# Minibinder design against a DUF1292 protein

The target is a DUF1292 domain-containing protein from Clostridia.

Target sequence: MDFSSIVLMERDKESGMLTKEIGSYKVDDGAQYITRAFCEEDIVHIAFDTGRDVEDWEYSAIYDNFSEESFQNSGFDISFDEDQYNPSWLVKFKFLDDHSEMESKISLLCKLIKKEIESSFEAIEGREEEYKEERD

Starting minibinder: RLKFKLDIIPYRDQRGNPKKVSSKDIAVIIEAKLASDDDPNKYVARLLLYTGEIIQVIVNKSDLEYR

Predicted starting complex, target first:
Amino acid sequence: MDFSSIVLMERDKESGMLTKEIGSYKVDDGAQYITRAFCEEDIVHIAFDTGRDVEDWEYSAIYDNFSEESFQNSGFDISFDEDQYNPSWLVKFKFLDDHSEMESKISLLCKLIKKEIESSFEAIEGREEEYKEERD
Amino acid sequence: RLKFKLDIIPYRDQRGNPKKVSSKDIAVIIEAKLASDDDPNKYVARLLLYTGEIIQVIVNKSDLEYR
Repeated sequence: MDFSSIVLMERDKESGMLTKEIGSYKVDDGAQYITRAFCEEDIVHIAFDTGRDVEDWEYSAIYDNFSEESFQNSGFDISFDEDQYNPSWLVKFKFLDDHSEMESKISLLCKLIKKEIESSFEAIEGREEEYKEERD
Repeated sequence: RLKFKLDIIPYRDQRGNPKKVSSKDIAVIIEAKLASDDDPNKYVARLLLYTGEIIQVIVNKSDLEYR
């Protein structure tokens, strides 16, 4: 299911709860992978995952094939989020006051998310035995 | 603006734990779209919760209220 927008709200550091809506941003594609979004102390936090349940062999195989370089080259701080049910990542970047700039930044992020998740699944397609043998 | 009627809807959080969501937990209904061409009353709603989580749930049209 493809969705075309992201809503960003402030998160209160003390309570850990969202308080105030900052804005709604249109995106072309890729927002379906996003699992958490908020702004805290002028840092935008966006989490995403694979958007579907993975099998045990797919978990590390996806991480092995997912490239963080394109995110870093575009000004995103990205890292693995290892405590989640499916392969997951956390992204941080500085809040941009201008709505159009923020919309462009979020749209670029969603495009990179879709590209890397889908290419990672493509890279491991049909290679189950290869990855099971490697892990065993 | 769409508003979620009072119901308790199960979902699974990102750690794999079963959870329930009601209208009190929802900060924003981000989008809602028909779930399929075959049932005009089934929608996939994408919800931003006050915890910062974004979840997708299947709901009936009657669970949504336009304002």

All structures here are predicted, and the binding outcomes are computed from them rather than measured.

## 1. A32G, R46W, G52R

Predicted affinity falls sharply against the starting design, the first template, and the mutant has no reliable pose. In strand 5, binder Arg46 hydrogen-bonds to the backbone of target Ala31 and Ile34, which tryptophan probably cannot reproduce. The replacements in strands 4 and 6 may also contribute.

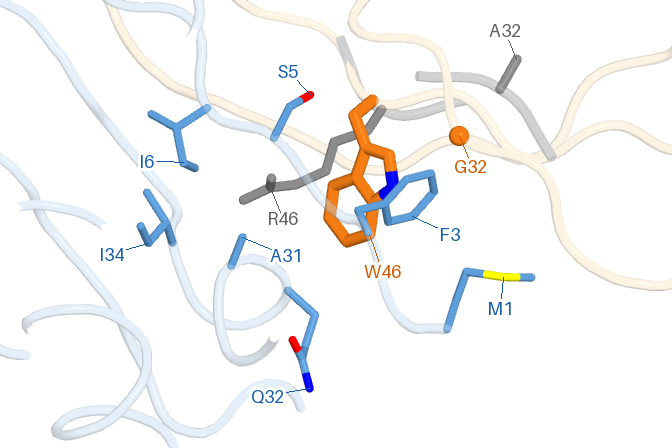
R46W and A32G overlaid on the template pose near target Phe3, Ala31 and Ile34, with old side chains gray, new ones orange and target residues blue. Throughout, dashed lines are the polar contacts of just the one model drawn; the text goes by what most predictions agree on, which may be fewer bonds.

## 2. Y43R, G52A

This pair gives a large predicted loss, with no convincing complex. Binder Tyr43 in strand 5 has no stable target contact, and Gly52 in strand 6 bonds to target Ala37 through its backbone, as alanine could too. The contacts do not explain the result.

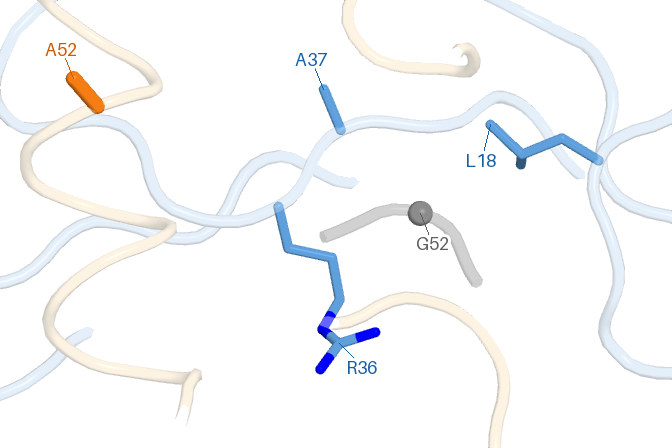
G52A overlaid on the template pose beside target Leu18, Arg36 and Ala37.

## 3. Q14K, T51D, E53R, Q56N

The modelled interface improves, and this mutant becomes the template. Binder loop residue 14 gives up target Thr35 and Tyr85 and, as lysine, forms a salt bridge with target Asp49. Binder Asn56 settles against target Phe3, while contacts at binder positions 51 and 53 are unchanged. Binder Arg12 loses target Asp53 and Tyr85, with Arg15 taking over at the tyrosine. The new charge pair may help, though no replacement is tested alone.

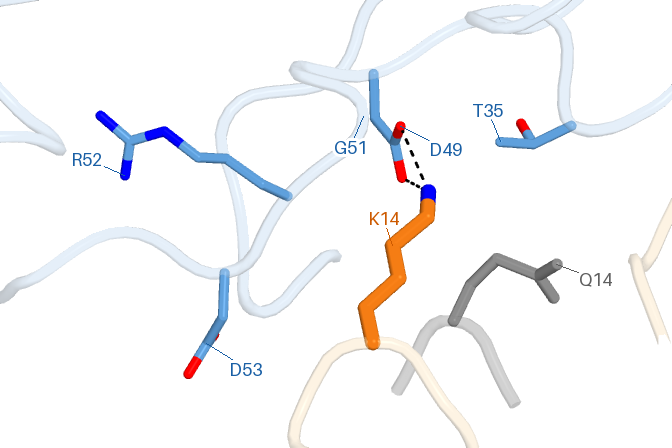
Q14K near target Thr35, Asp49 and Gly51, with the old binder overlaid on the new pose.

## 4. E31F, Y50L

These replacements are predicted to weaken binding greatly, and the binder cannot be placed reliably. In strand 4, binder Glu31 hydrogen-bonds to target Ser4, which a phenylalanine side chain cannot do. Binder loop residue 50 also loses the ring that rests on target Leu18.

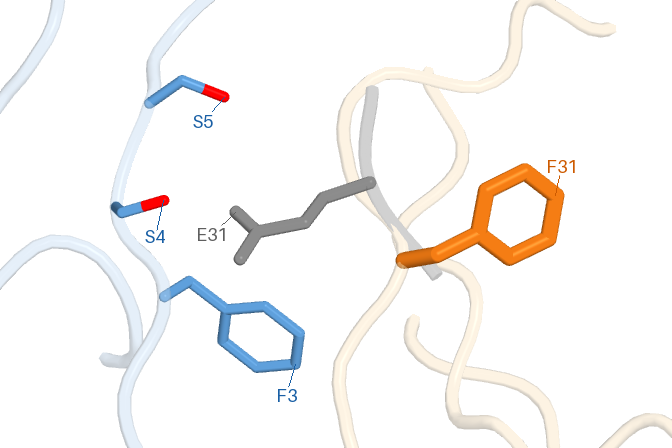
E31F overlaid on the template pose beside target Phe3, Ser4 and Ser5.

## 5. E31L, G52Q, R53H

Predicted affinity falls steeply, leaving no trustworthy pose. Leucine likewise cannot supply the hydrogen bonds from binder Glu31 to target Ser4. That is a plausible cause, although strand 6 changes at the same time.

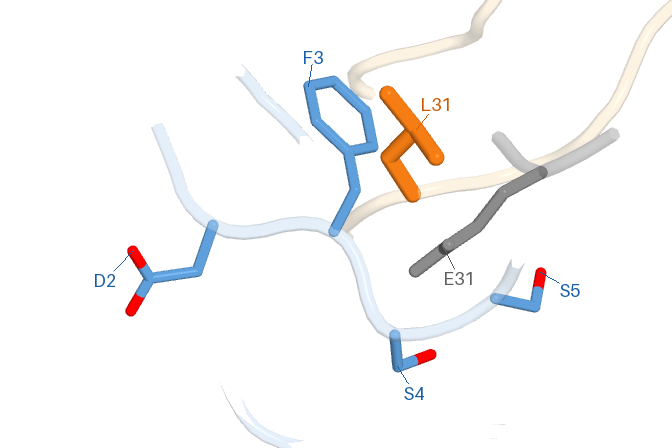
E31L overlaid on the template pose along target Asp2 to Ser5.

## 6. K20E, G52Q

Predicted affinity rises, and both replacements enter the template. Binder Gln52 keeps the backbone bond to target Ala37. Its side chain adds hydrogen bonds to target Arg11, Arg36 and the Gly16 backbone, and lies against Arg11, Leu18 and Phe38. Binder position 20 in strand 3 makes no lasting contact, so glutamine is the likelier contributor. This also points to E31L or R53H as the problem in mutant 5.

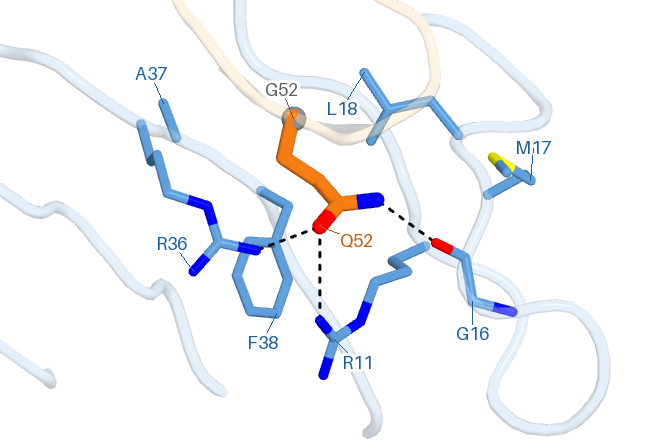
G52Q among target Arg11, Gly16, Leu18, Arg36 and Phe38.

## 7. E31L, A35G, I54V

The modelled interface deteriorates severely, and no dependable pose emerges. Binder position 31 loses the carboxylate that bonds to target Ser4 and Ser5. Valine also shortens binder residue 54, which lies against target Thr35 and Arg36, and glycine may loosen the binder loop at 35.

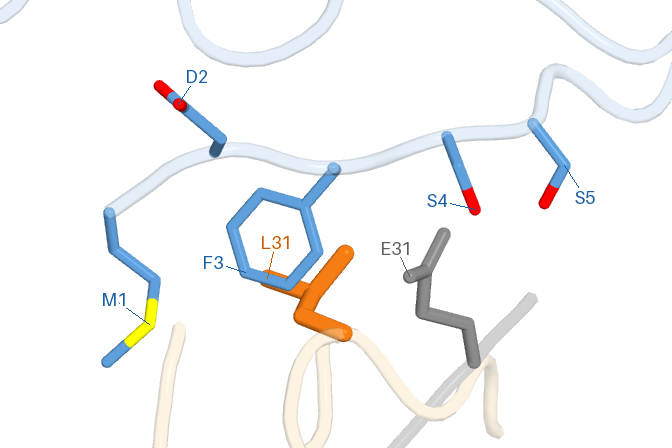
E31L overlaid on the template pose along target Met1 to Ser5.

## 8. K3Y, Y43R, Q52A

Predicted affinity is about level, so the template stays. Binder Ala52 gives up glutamine's side-chain hydrogen bonds but still touches target Leu18 and Phe38 and bonds to Ala37, suggesting that the amide is dispensable. Binder positions 3 and 43 have no stable contacts. Arg43 and Ala52 also appeared together in mutant 2, so their effect seems to depend on the surrounding sequence.

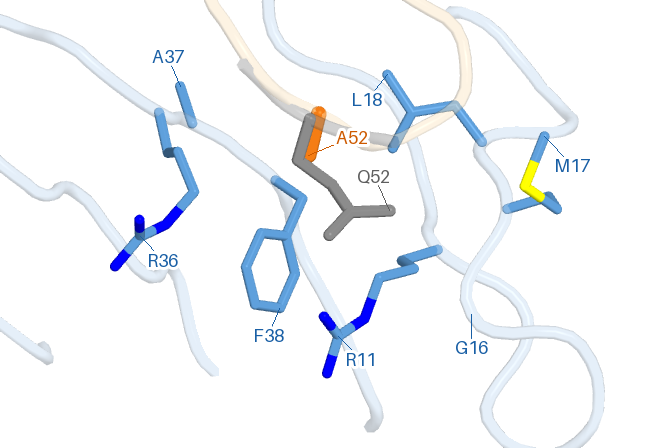
Q52A beside target Arg11, Leu18, Ala37 and Phe38.

## 9. R15A, V28L, I30N, N56D

The result is a large predicted loss. Binder Ala15 no longer reaches target Tyr85, and binder Asp56 only grazes target Phe3. In strand 4, Asn30 trades nonpolar contact with target Val7 for hydrogen bonds to the Ser5 and Val7 backbone. Binder Glu31 and Arg46 lose their bonds to target Ser5 and Ile34, respectively. The new bonds, and the reach of binder Leu28 to target Met9, apparently do not compensate.

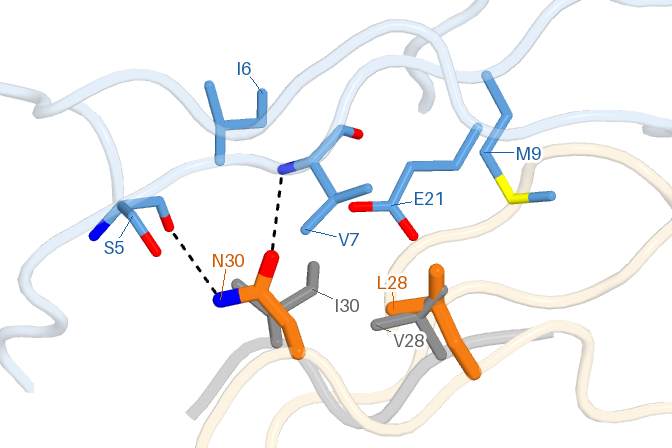
V28L and I30N beside target Ser5, Val7 and Met9.

## 10. A27F, E31Y, A35P

This mutant is predicted to weaken binding substantially and has no reliable placement. Tyrosine probably disrupts the bonds from binder Glu31 to target Ser4 and Ser5. Binder Phe27 could also crowd target Met9, while Pro35 restricts a binder loop.

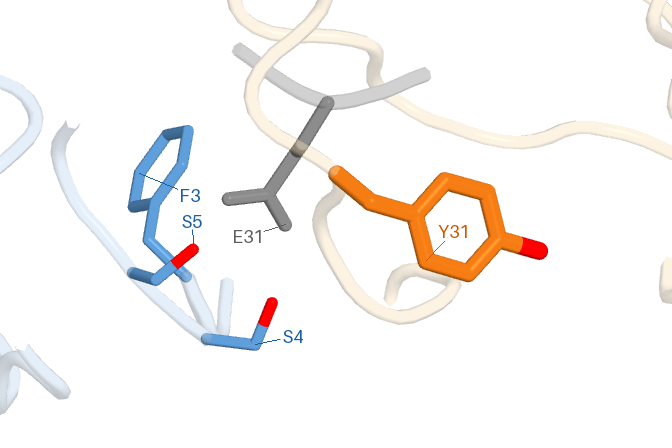
E31Y beside target Phe3, Ser4 and Ser5.

## 11. R15L, K33F, L49F, I54N

Predicted affinity falls far below the template's, and the pose is uncertain. The mutant removes the groups through which binder Arg15 and Lys33 bond to target Tyr85 and the Asp2 backbone. It also puts a polar amide where binder Ile54 meets target Thr35 and Arg36. These effects cannot be separated.

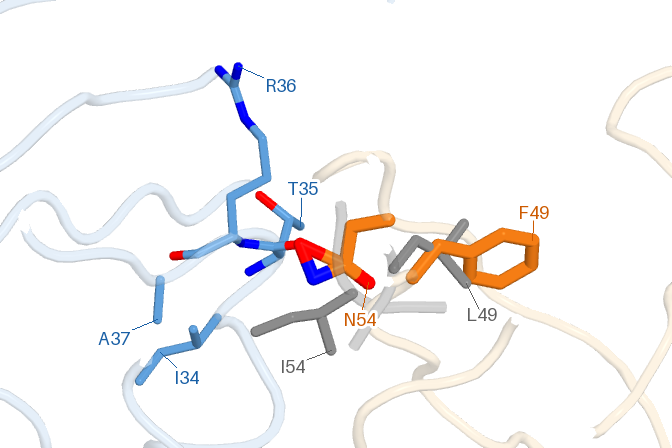
I54N and L49F with target Ile34 to Ala37.

## 12. F4I, N41D, Q52A

The result is a predicted gain, and all three replacements join the template. Binder Ala52 makes the same contacts as in mutant 8, while positions 4 in strand 1 and 41 in a loop make no stable ones. Binder Lys14 and Arg53 pack more closely against target Asp49 and Arg36, respectively. Since Q52A previously accompanied a level result, the contacts do not fully explain the gain.

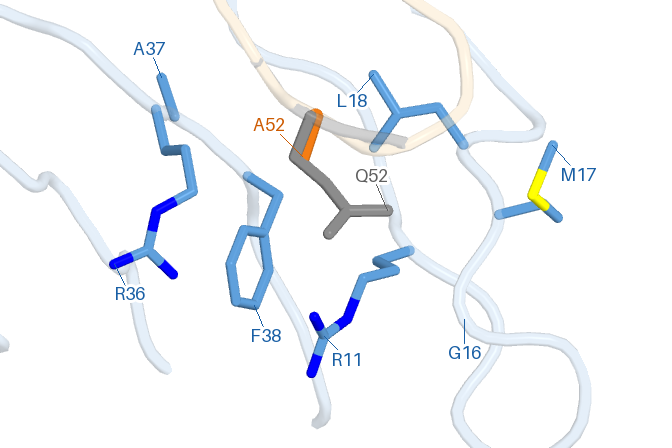
Q52A among target Leu18, Arg36, Ala37 and Phe38.

## 13. R1K, I30S, L34Y, L48W

Here the modelled interface deteriorates. Binder Leu48 in strand 5 spans target Val7, Met9 and Leu18, whereas tryptophan meets Ile6 and Val7. Its bulk may explain why binder Ala52 loses target Ala37 and Phe38. The small binder Ser30 only brushes target Ser5 and Val7, and binder position 1 loses its salt bridge to target Glu21.

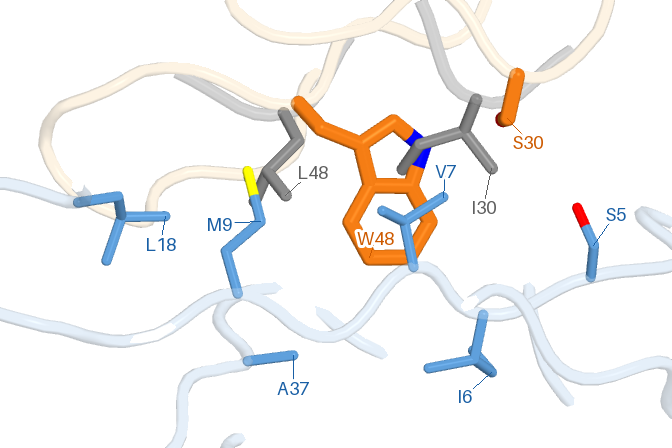
L48W and I30S near target Ile6, Val7, Met9 and Leu18.

## 14. R15Y, E31Y, K33M, Y50V

A large predicted loss follows, with no credible complex. Binder positions 15, 31 and 33 lose the charged groups that engage target Asp53, Tyr85 and the N-terminal segment. Binder Val50 also offers less surface to target Met17 and Leu18. Any of these could matter.

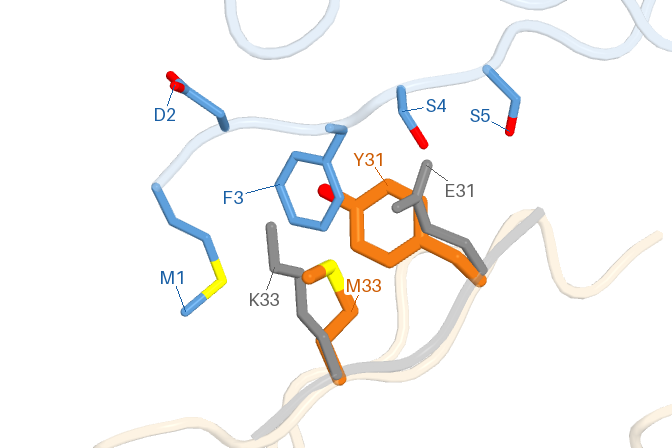
E31Y and K33M overlaid on the template pose along target Met1 to Ser5.

## 15. V44I, R46K, Y50Q, A52G

The modelled interface deteriorates badly, leaving the binder's position unresolved. Lysine keeps the charge of binder Arg46 but may be unable to bridge the backbone of target Ala31 and Ile34 as the broader guanidinium does. Binder positions 50 and 52 also shed nonpolar surface beside target Leu18.

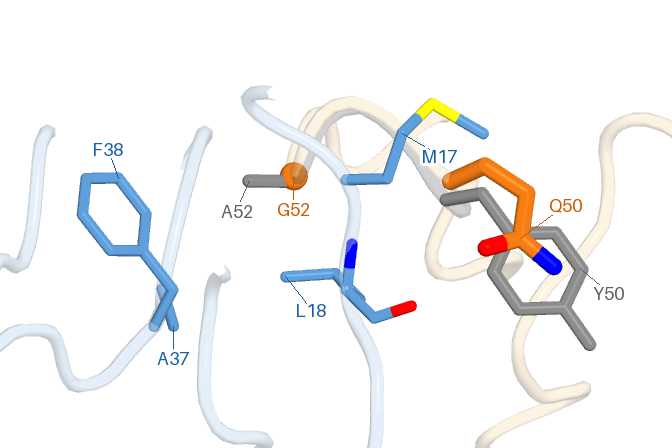
A52G and Y50Q near target Met17, Leu18, Ala37 and Phe38.

## 16. E31W, V44M, L49W

Predicted affinity falls heavily, and no reliable pose is found. Binder position 31 again loses the carboxylate suited to target Ser4 and Ser5. Both strand 5 replacements add bulk, which at binder position 44 might crowd target Met1 and Phe3.

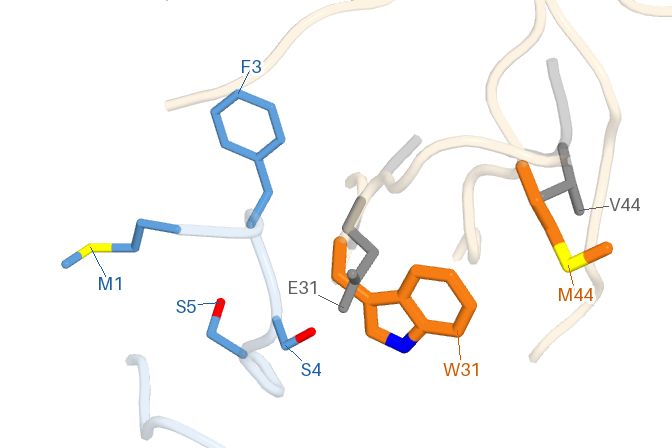
E31W and V44M near target Met1, Phe3, Ser4 and Ser5.

## 17. I30T, V44F, N56M

Together these are predicted to weaken binding. Binder Thr30 keeps target Val7 but loses Ser5, and neighbouring Glu31 loses its bonds to that serine. Binder Phe44 retains target Met1 without Phe3, which binder Met56 still touches. The original branched, nonpolar side chains at 30 and 44 seem to fit better.

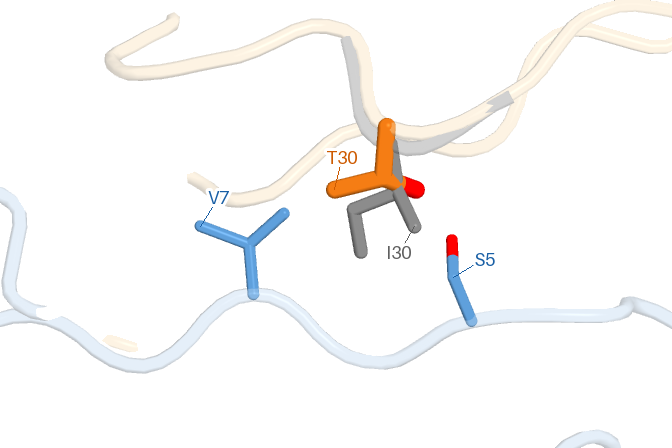
I30T beside target Ser5 and Val7.

## 18. R15K, K33F, L34V

This mutant brings a predicted loss. Binder Lys15 preserves the salt bridge to target Asp53 and the bond to Tyr85. Binder Phe33 keeps target Phe3 but loses Met1 and cannot bond to the Asp2 backbone. Nearby, binder Arg46 switches from target Ile34 to Ser5. The strand 4 replacements therefore look the likelier cause.

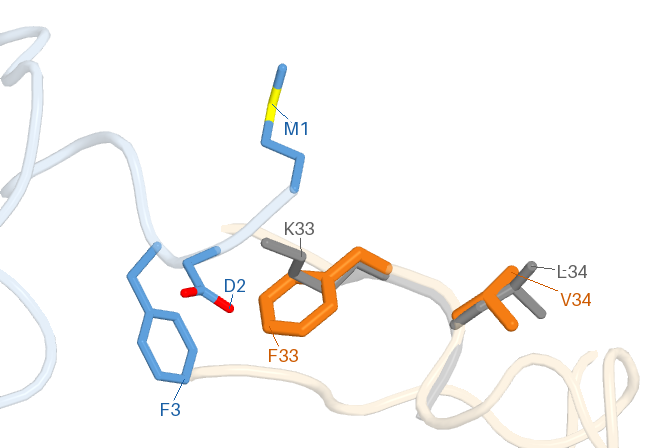
K33F and L34V beside target Met1, Asp2 and Phe3.

## 19. A27W, L48S, A52I

Predicted affinity falls sharply, with no dependable complex. Serine removes the nonpolar side chain that binder Leu48 sets against target Val7, Met9 and Leu18. The larger binder residues at 27 and 52 may also fit poorly, although glutamine showed that position 52 has some room.

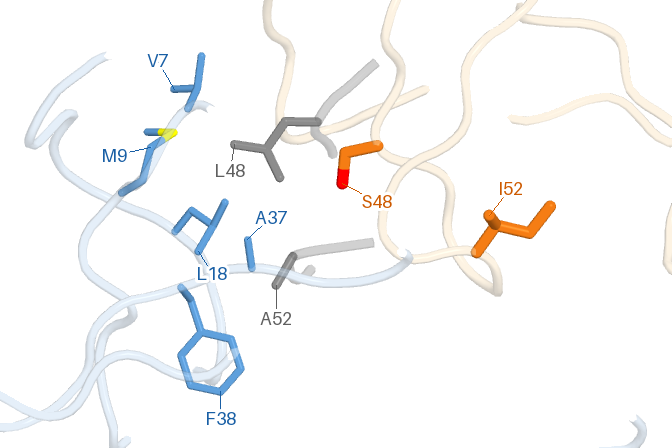
A52I and L48S overlaid on the template pose near target Val7, Met9, Leu18 and Phe38.

## Final design

Mutant 12 is the best overall, with a confidently modelled interface and a large predicted gain over the start. It carries F4I, Q14K, K20E, N41D, T51D, G52A, E53R and Q56N.

Final sequence: RLKIKLDIIPYRDKRGNPKEVSSKDIAVIIEAKLASDDDPDKYVARLLLYDARIINVIVNKSDLEYR

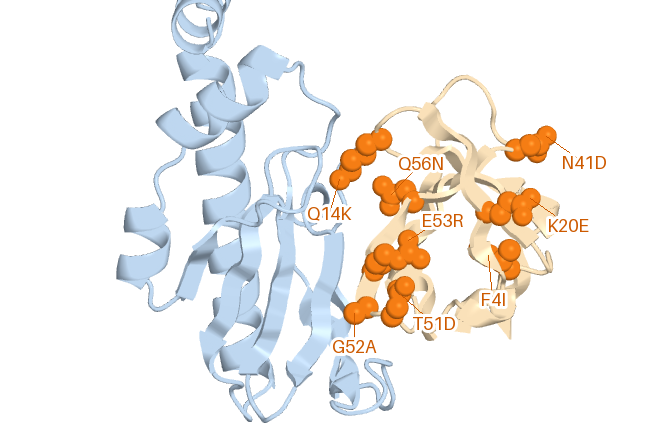
The final complex, with the target pale blue, the binder pale orange and side chains that differ from the start as orange spheres.

## What this target wants

The predictions favor aliphatic side chains at binder positions 27, 28, 30 and 48, covering target Val7, Met9 and Leu18. Binder Tyr50, Ala52 and Ile54 combine packing with backbone bonds to target Leu18, Ala37 and Thr35, respectively. Glutamine also suits position 52, and alanine's success there depends on context.

At the target's N-terminus, the models favor binder Glu31 bonding to target Ser4 and Ser5, binder Lys33 reaching the target Asp2 backbone, and a compact binder Val44 against target Met1 and Phe3. Binder Arg46 ties in the backbone of target Ala31 and Ile34. Positive side chains at binder loop positions 14 and 15 complement target Asp49 and Asp53.

The clearest thing to avoid is a hydrophobic or aromatic replacement of binder Glu31, since every mutant carrying one shows a large predicted loss. The predictions also disfavor polar residues at binder positions 30 and 54, phenylalanine at 33 or 44, and replacement of Arg46, Leu48 or Tyr50. All of these came with other replacements, so each preference is an inference.